The target is the UPF0178 protein DIT01_02640, from bacteria.

Target sequence: MRIYVDADAVPRDIKDLLFRAATRTKVPVTFIANQYMQLPESELFDMIQVAAGPDVADEKIVDLVNAGDLVITADIPLAAAIVDKGAQGLSPRGDLFTERNIGQRLAMRDLMTDLRNNDGIETGGPPPLNQKDCHAFANELDRFLARRLKQKRPTP

Starting minibinder: QESEILEEFKSLLEDADKALEEGDEEALFAYLMLFRDFYKLGKGDPEIRRALRRFLRKFERFLRRNQ

Backbone model:
């Protein structure tokens, strides 16, 4: 099992939570980034540098993921693509994207977008993450890792 | 016509709230798809938009609890 994340799409607090959880559980994390980023000194963390572009990192993540992997993302179309490959998504706000719920989450996102557009308010983007979001993310990440590691036996 | 659309929508929301209480995920997805279609018919009505937003927030909490 491996975790993938577009490093340019998540805030520092989420990266710090990933570093701690991955170190605690010995789960490797691959960061996809268009610029070099400094990682903690550990064999668990690596980076793949990609060209700049709106979908370049997403396409790389979809290419790399395997069944049972986790992708850190708030982008529901990306979550749907990796769920088709047997992976799961987890948003920085603690929403888990699975085969069971991805259709519902896509439909809800589309309808919520329509509601906001009809209110005549242009969104300036999602609100900043708060401590409640970070706690929800950490809790769901820990639950996911605990479930996956119970199903997997380490081999020498 | 607006009155008929609003009354039907309110009735469907009551049924959907029951499905939330029962945890009936298949029914909830079916209601979500129906509300998408129904919203297109009544999208100018603020009461419909407000009620639908409340339902979607409940549904999001349900999904989060069951993930």
């Amino acid at each position: 099992m491996r975790i993938y994340v577009d490093a340019d799409a998540v805030p520092r607090d989420i990266k710090d939570l990933l570093f701690r959880a991955a170190t605690r559980t010995k789960v490797p994390v691959t960061f996809i980034a268009n610029q070099y980023m400094q990682l903690p000194e550990s064999e668990l963390f690596d980076m793949i540098q990609v060209a700049a572009g709106p979908d370049v990192a997403d396409e790389k993540i979809v290419d790399l993921v395997n069944a049972g992997d986790l992708v850190i993302t708030a982008d529901i179309p990306l979550a749907a693509a990796i769920v088709d490959k047997g992976a799961q998504g987890l948003s920085p706000r603690g929403d888990l994207f699975t085969e069971r719920n991805i259709g519902q989450r896509l439909a809800m996102r589309d309808l919520m977008t329509d509601l906001r557009n009809n209110d005549g308010i242009e969104t300036g983007g999602p609100p900043p993450l708060n401590q409640k979001d970070c706690h929800a993310f950490a809790n769901e990440l820990d639950r996911f890792l605990a479930r996956r590691l119970k199903q997997k036996r380490p081999t020498p | 016509q607006e009155s008929e659309i609003l009354e039907e929508f309110k009735s469907l929301l009551e049924d959907a709230d029951k499905a939330l209480e029962e945890g009936d995920e298949e029914a909830l997805f079916a209601y979500l798809m129906l509300f998408r279609d129904f919203y297109k018919l009544g999208k100018g009505d603020p009461e419909i938009r407000r009620a639908l937003r409340r339902f979607l927030r409940k549904f999001e909490r349900f999904l989060r609890r069951n993930q």

All structures and binding outcomes here are computed predictions, and none has been measured in an experiment.

The first mutant combines Y39H and E60M. Binder Y39, in helix 2, lies against target L111, D114, L115 and N118 and hydrogen bonds to N118. Binder E60, in helix 3, rests on target M108, near the like-charged D95. All told, the variant is predicted to bind more weakly. M60 keeps the M108 contact and removes the charge conflict, but H39 no longer reaches N118. That loss may outweigh the relief, though the two substitutions can't be separated.

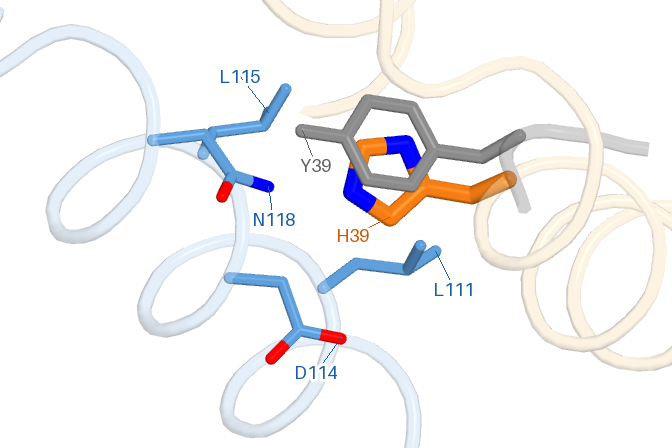
Y39H beside target L111, D114, L115 and N118, with the old side chain gray, the new one orange and target residues blue. In every panel, a dashed line is a polar contact in that particular model; the description keeps to bonds found in a majority of the models.

Next is L63Y, replacing a helix 3 leucine that nestles against target Q104, R105 and M108. Relative to the parent, it seems to strongly disfavor the modelled complex. No reliable binding arrangement emerges, so there are no new contacts to inspect. A rigid aromatic ring may be too bulky here.

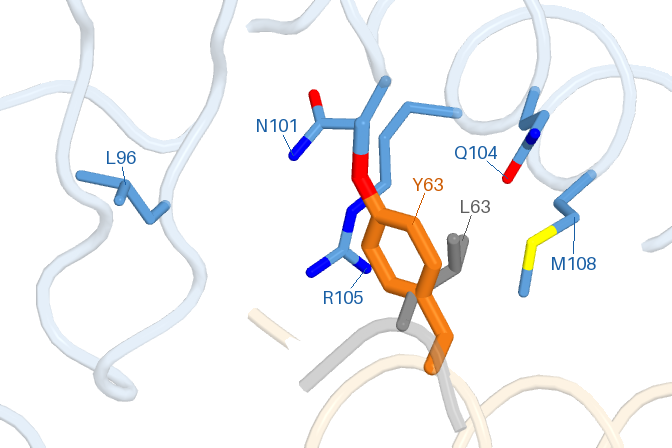
L63Y with target L96, N101, Q104, R105 and M108.

R36M and R64H come as a pair. Binder R36, in helix 2, only grazes target L111, while R64, in helix 3, forms a salt bridge with target D95 and a hydrogen bond to the R93 backbone. With these substitutions, the predicted interaction is severely undermined. The binder has no dependable placement. I'd suspect position 64, since histidine is shorter and mostly neutral, but this mutant alone can't establish that.

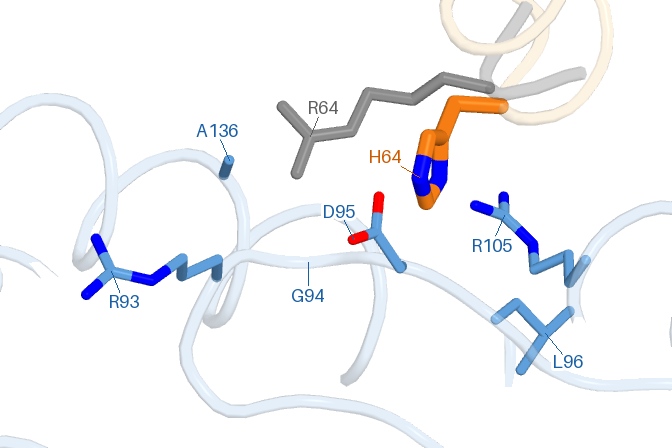
R64H laid onto the parent's pose, with target R93, G94, D95, L96, R105 and A136.

E25K reverses the charge of a helix 2 glutamate that pairs with target R100. The variant's predicted affinity sinks far below the parent's. Its position on the target becomes uncertain, plausibly because an attraction to R100 has turned into a repulsion.

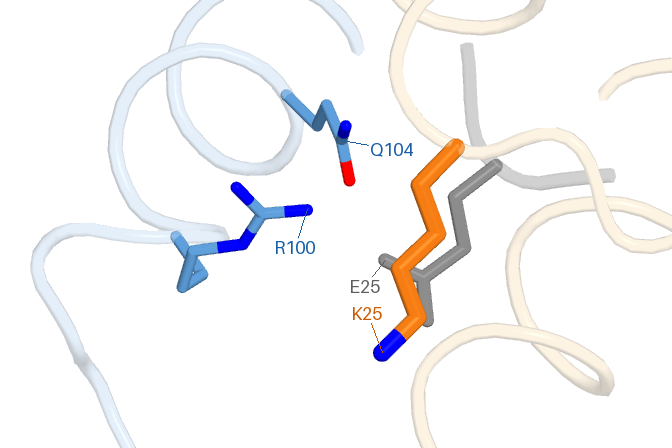
E25K with target R100 and Q104.

The next mutant carries M33W and E60D. Binder M33, in helix 2, just brushes target A107, and E60 sits on target M108 near D95. Of the parent and this variant, the better predicted binder is the parent. W33 finds no consistent partner. D60 gains a salt bridge to target R105, but leaves M108 and remains close to D95. The lost packing may cost more than the bridge returns, although the tryptophan could also be responsible.

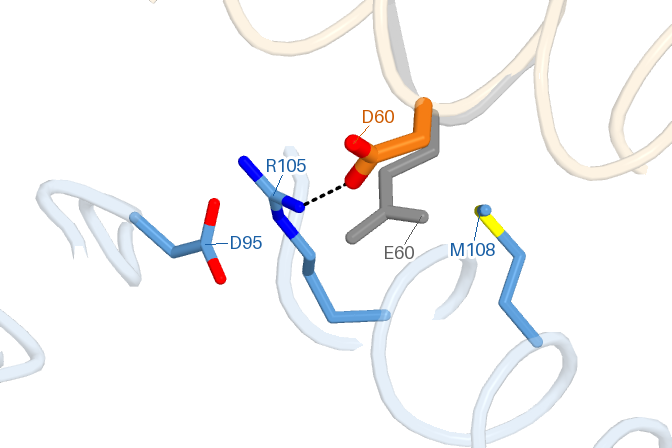
E60D with target D95, R105 and M108.

R64L puts a hydrophobic residue in place of the arginine that holds target D95 and the R93 backbone. This variant is predicted to bind much more weakly. It has no trustworthy docked structure, but the chemistry suggests a reason: leucine can supply neither a positive charge nor a side-chain hydrogen bond.

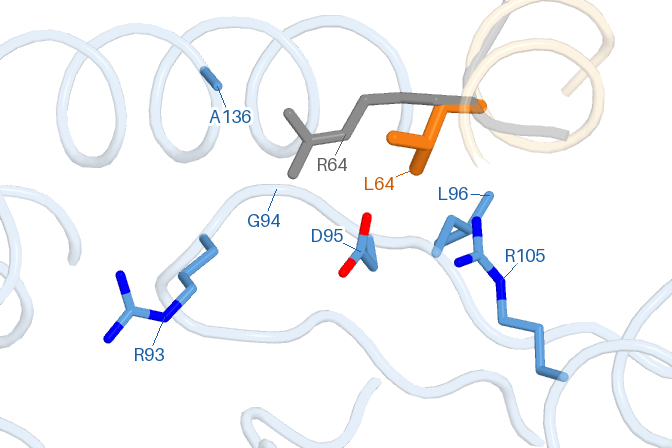
R64L laid onto the parent's pose, with target R93, G94, D95, L96, R105 and A136.

Now take E25H with L32F. Binder E25 pairs with target R100, and L32, also in helix 2, lies against target Q104, A107 and M108. Together they seem to leave predicted complex formation about unchanged. H25 trades the salt bridge for a hydrogen bond to Q104, and F32 shifts to A107, M108 and L111. Elsewhere, binder F29 loses target G103, binder F59 loses Q104, and binder E60 is no longer close to target D95. Gains and losses may roughly cancel, and the parent stays.

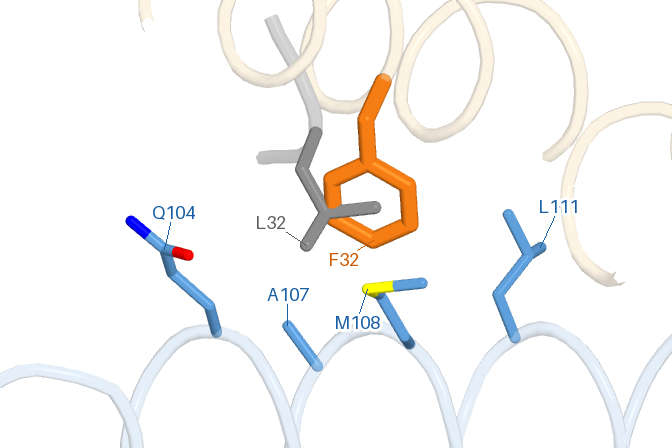
L32F with target Q104, A107, M108 and L111.

R64H is then tried alone, again replacing the partner of target D95 and the R93 backbone. Due to this substitution, the computed interaction is badly undermined. Once more the binder has no clear placement, so R64H is enough to account for the earlier result with R36M. Histidine can donate a hydrogen bond, but probably lacks the reach and steady charge needed here.

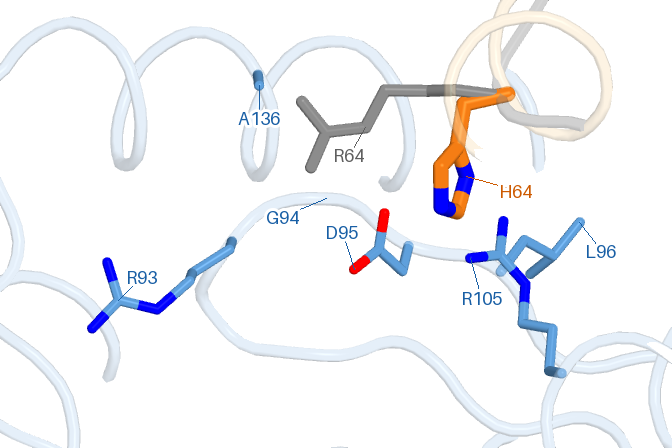
R64H alone, laid onto the parent's pose, with target R93, G94, D95, L96, R105 and A136.

Another mutant pairs F38M with R64K. Binder F38, in helix 2, has no lasting target contact, while R64 engages target D95 and R93. The variant's predicted affinity rises above the parent's, and it becomes the new parent. K64 preserves both the salt bridge and the backbone hydrogen bond, and also rests against target G94. M38 stays out of the interface. Lysine offers the length and charge that leucine and histidine lack, which probably explains why it fits, but the gain belongs to the pair.

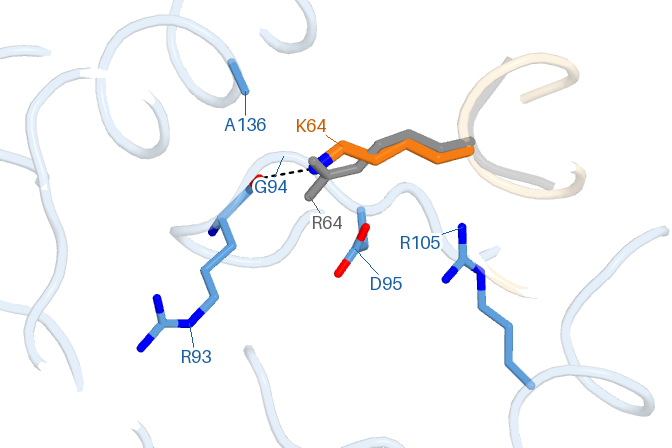
R64K with target R93, G94, D95, R105 and A136.

On this background, E25K is combined with K43E. Binder E25 pairs with target R100, and K43, in the loop after helix 2, lightly touches target N118. Of the two designs, the parent is by far the better predicted binder. K25 puts a positive charge beside R100, and E43 makes no stable contact. Since E25K alone was also very costly, repulsion is the likeliest cause.

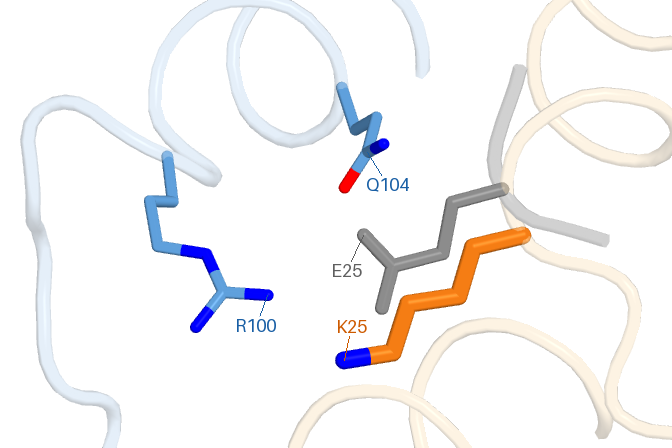
E25K from the double mutant, with target R100 and Q104.

R36K changes the binder arginine that skims target L111. All told, this variant is predicted to bind about as well as the parent, which is kept. K36 settles against target A107 and L111 and forms a salt bridge with D110. The contacts don't explain why that brings no gain.

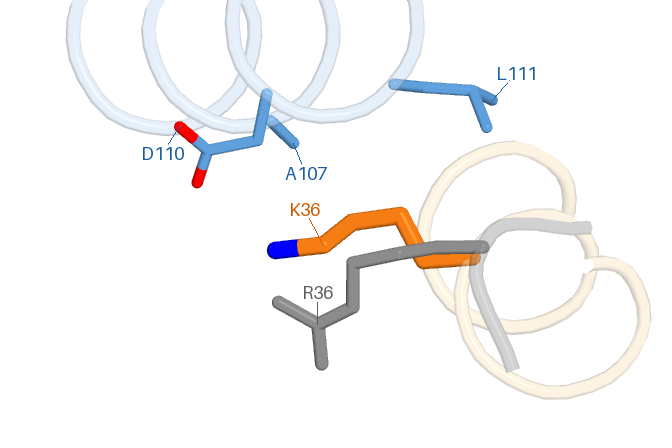
R36K with target A107, D110 and L111.

L63D introduces an acid where the binder leucine meets target Q104, R105 and M108. Relative to the parent, it seems to disfavor the predicted complex. D63 forms a salt bridge with R105 and still touches M108, but loses Q104. Shedding water from a carboxylate is costly, and the bridge probably doesn't make up for leucine's nonpolar packing.

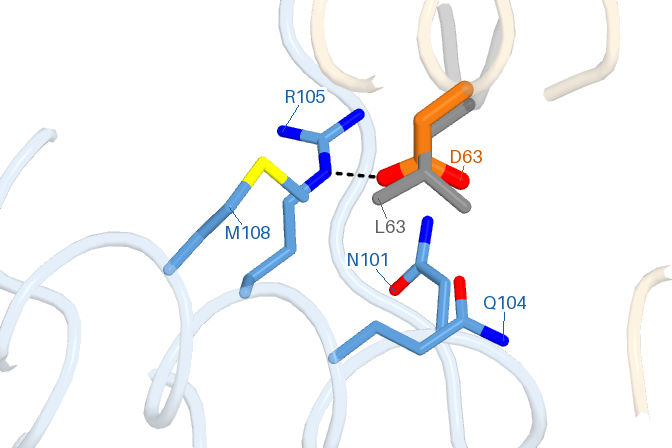
L63D with target N101, Q104, R105 and M108.

F29Y and L32V alter adjacent turns of helix 2. Binder F29 covers target G103 and Q104, and L32 meets target Q104, A107 and M108. With both substitutions, the modelled interaction is greatly undermined. No convincing complex is found. The added hydroxyl might crowd the close approach to G103, or valine, which is shorter and less suited to helices, might leave a gap. Neither is tested alone.

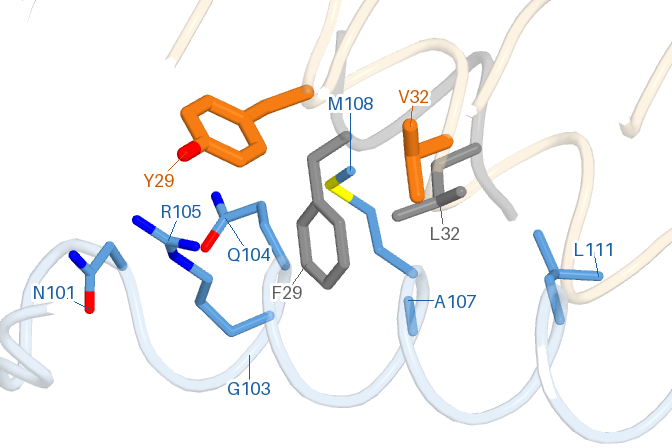
F29Y and L32V with target N101, G103, Q104, R105, A107, M108 and L111.

Next come K43S and R49G. Binder K43 brushes target N118, while R49, in helix 3, lies on target L115 and forms a salt bridge with D119. The variant's predicted affinity stays roughly level, so the parent is retained. S43 still grazes N118, and G49 loses the bridge and most of the L115 contact. Binder L56 picks up target M108, while binder L52 and R53 lose target L111 and M112, respectively. The R49 bridge looks dispensable, perhaps because binder R53 can also pair with D119.

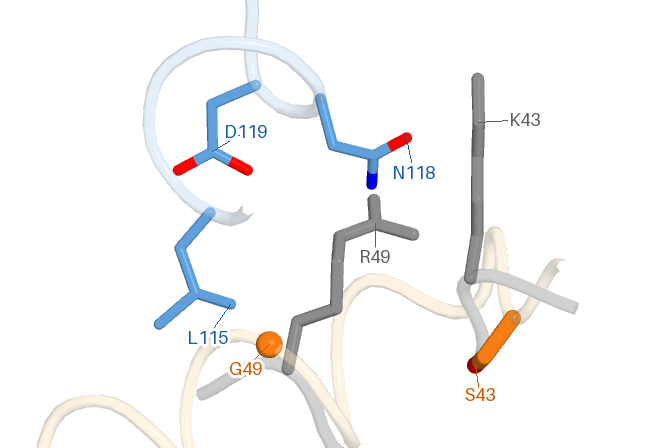
K43S and R49G with target L115, N118 and D119.

L63E tries a longer acid in place of the leucine against target Q104, R105 and M108. Between parent and variant, the predictions favor the parent. E63 bridges to R105 but gives up the leucine's packing, and binder L52 and R53 again lose target L111 and M112. As with aspartate, an ion pair seems a poor exchange for a snug hydrophobic fit.

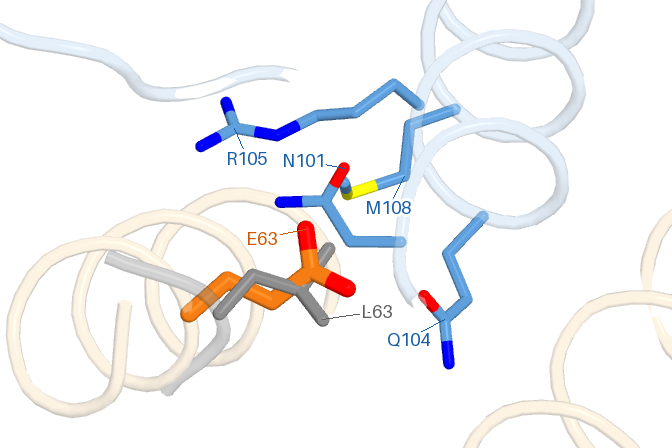
L63E with target N101, Q104, R105 and M108.

F59S shrinks a helix 3 phenylalanine that presses on target Q104 and M108. All told, the variant is predicted to bind more strongly, and it becomes the parent. S59 touches only M108, but helix 2 gains contacts: binder L28 with target Q104, F35 with target L111, and R36 with target D110. Meanwhile binder L32, L52 and R53 lose target A107, L111 and M112, respectively. Removing the ring may let the helices settle into a better overall fit.

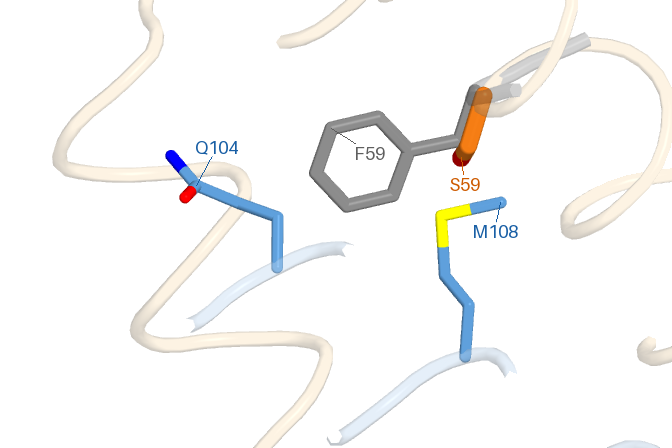
F59S with target Q104 and M108.

R49K and L63D are then made together. Binder R49 contacts target L115 and D119, and L63 now lies against target Q104 and R105. Relative to the parent, the pair seems to heavily disfavor the computed complex. The binder can't be placed with confidence. L63D is the stronger suspect, since it already hurt alone and position 49 tolerated glycine alongside K43S. The larger penalty here could reflect R49K or the F59S background.

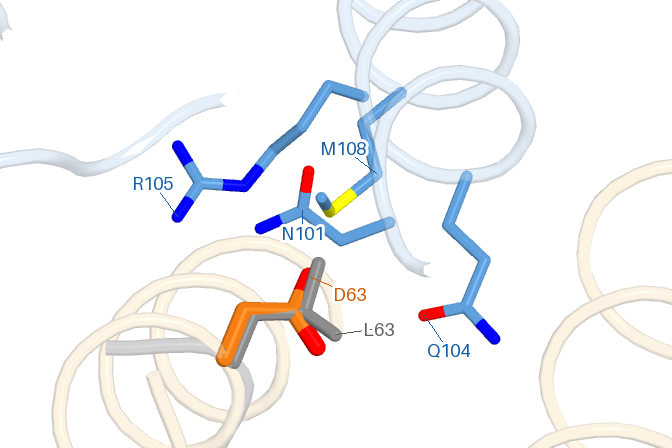
L63D from the double mutant, with target N101, Q104, R105 and M108.

The best design overall carries F38M, R64K and F59S. It has a confidently modelled interface and is predicted to bind far better than the start.

Final sequence: QESEILEEFKSLLEDADKALEEGDEEALFAYLMLFRDMYKLGKGDPEIRRALRRFLRKSERFLKRNQ

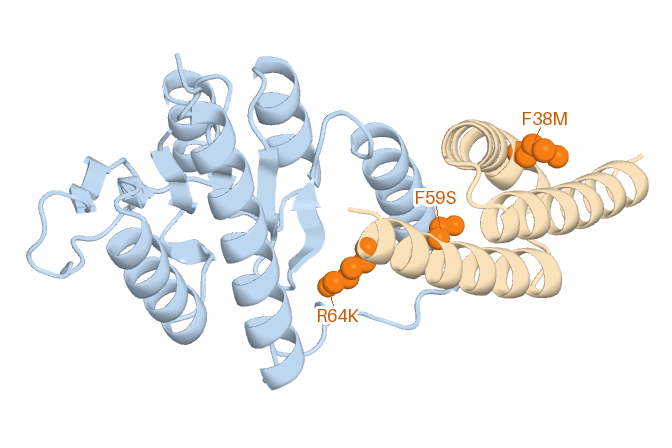
The final complex, with the target pale blue, the binder pale orange and side chains that differ from the start as orange spheres.

For this target, the predictions favor a largely hydrophobic face along the helix bearing Q104, M108, L111, M112 and L115. Binder L28, F29, L32, F35, Y39, L52, L56 and L63 supply it, though most were never varied alone. Position 63 does best with leucine, ahead of tyrosine or either acid, and position 59 does better with small serine than with phenylalanine. Be cautious with the pairs F29Y/L32V, Y39H/E60M and M33W/E60D.

Around that face, the predictions favor specific charges. Binder position 64 wants a long, positive side chain for target D95 and the R93 backbone, so use lysine or arginine and avoid leucine and histidine. At position 25, glutamate suits target R100, histidine is tolerated alongside L32F, and lysine should be avoided. Binder Q67 hydrogen bonds to target R105, E140 and the backbone of G94 and L96, but its importance is untested. Positions 36, 43 and 49 look more forgiving, and a new salt bridge is not by itself a reason to expect tighter binding.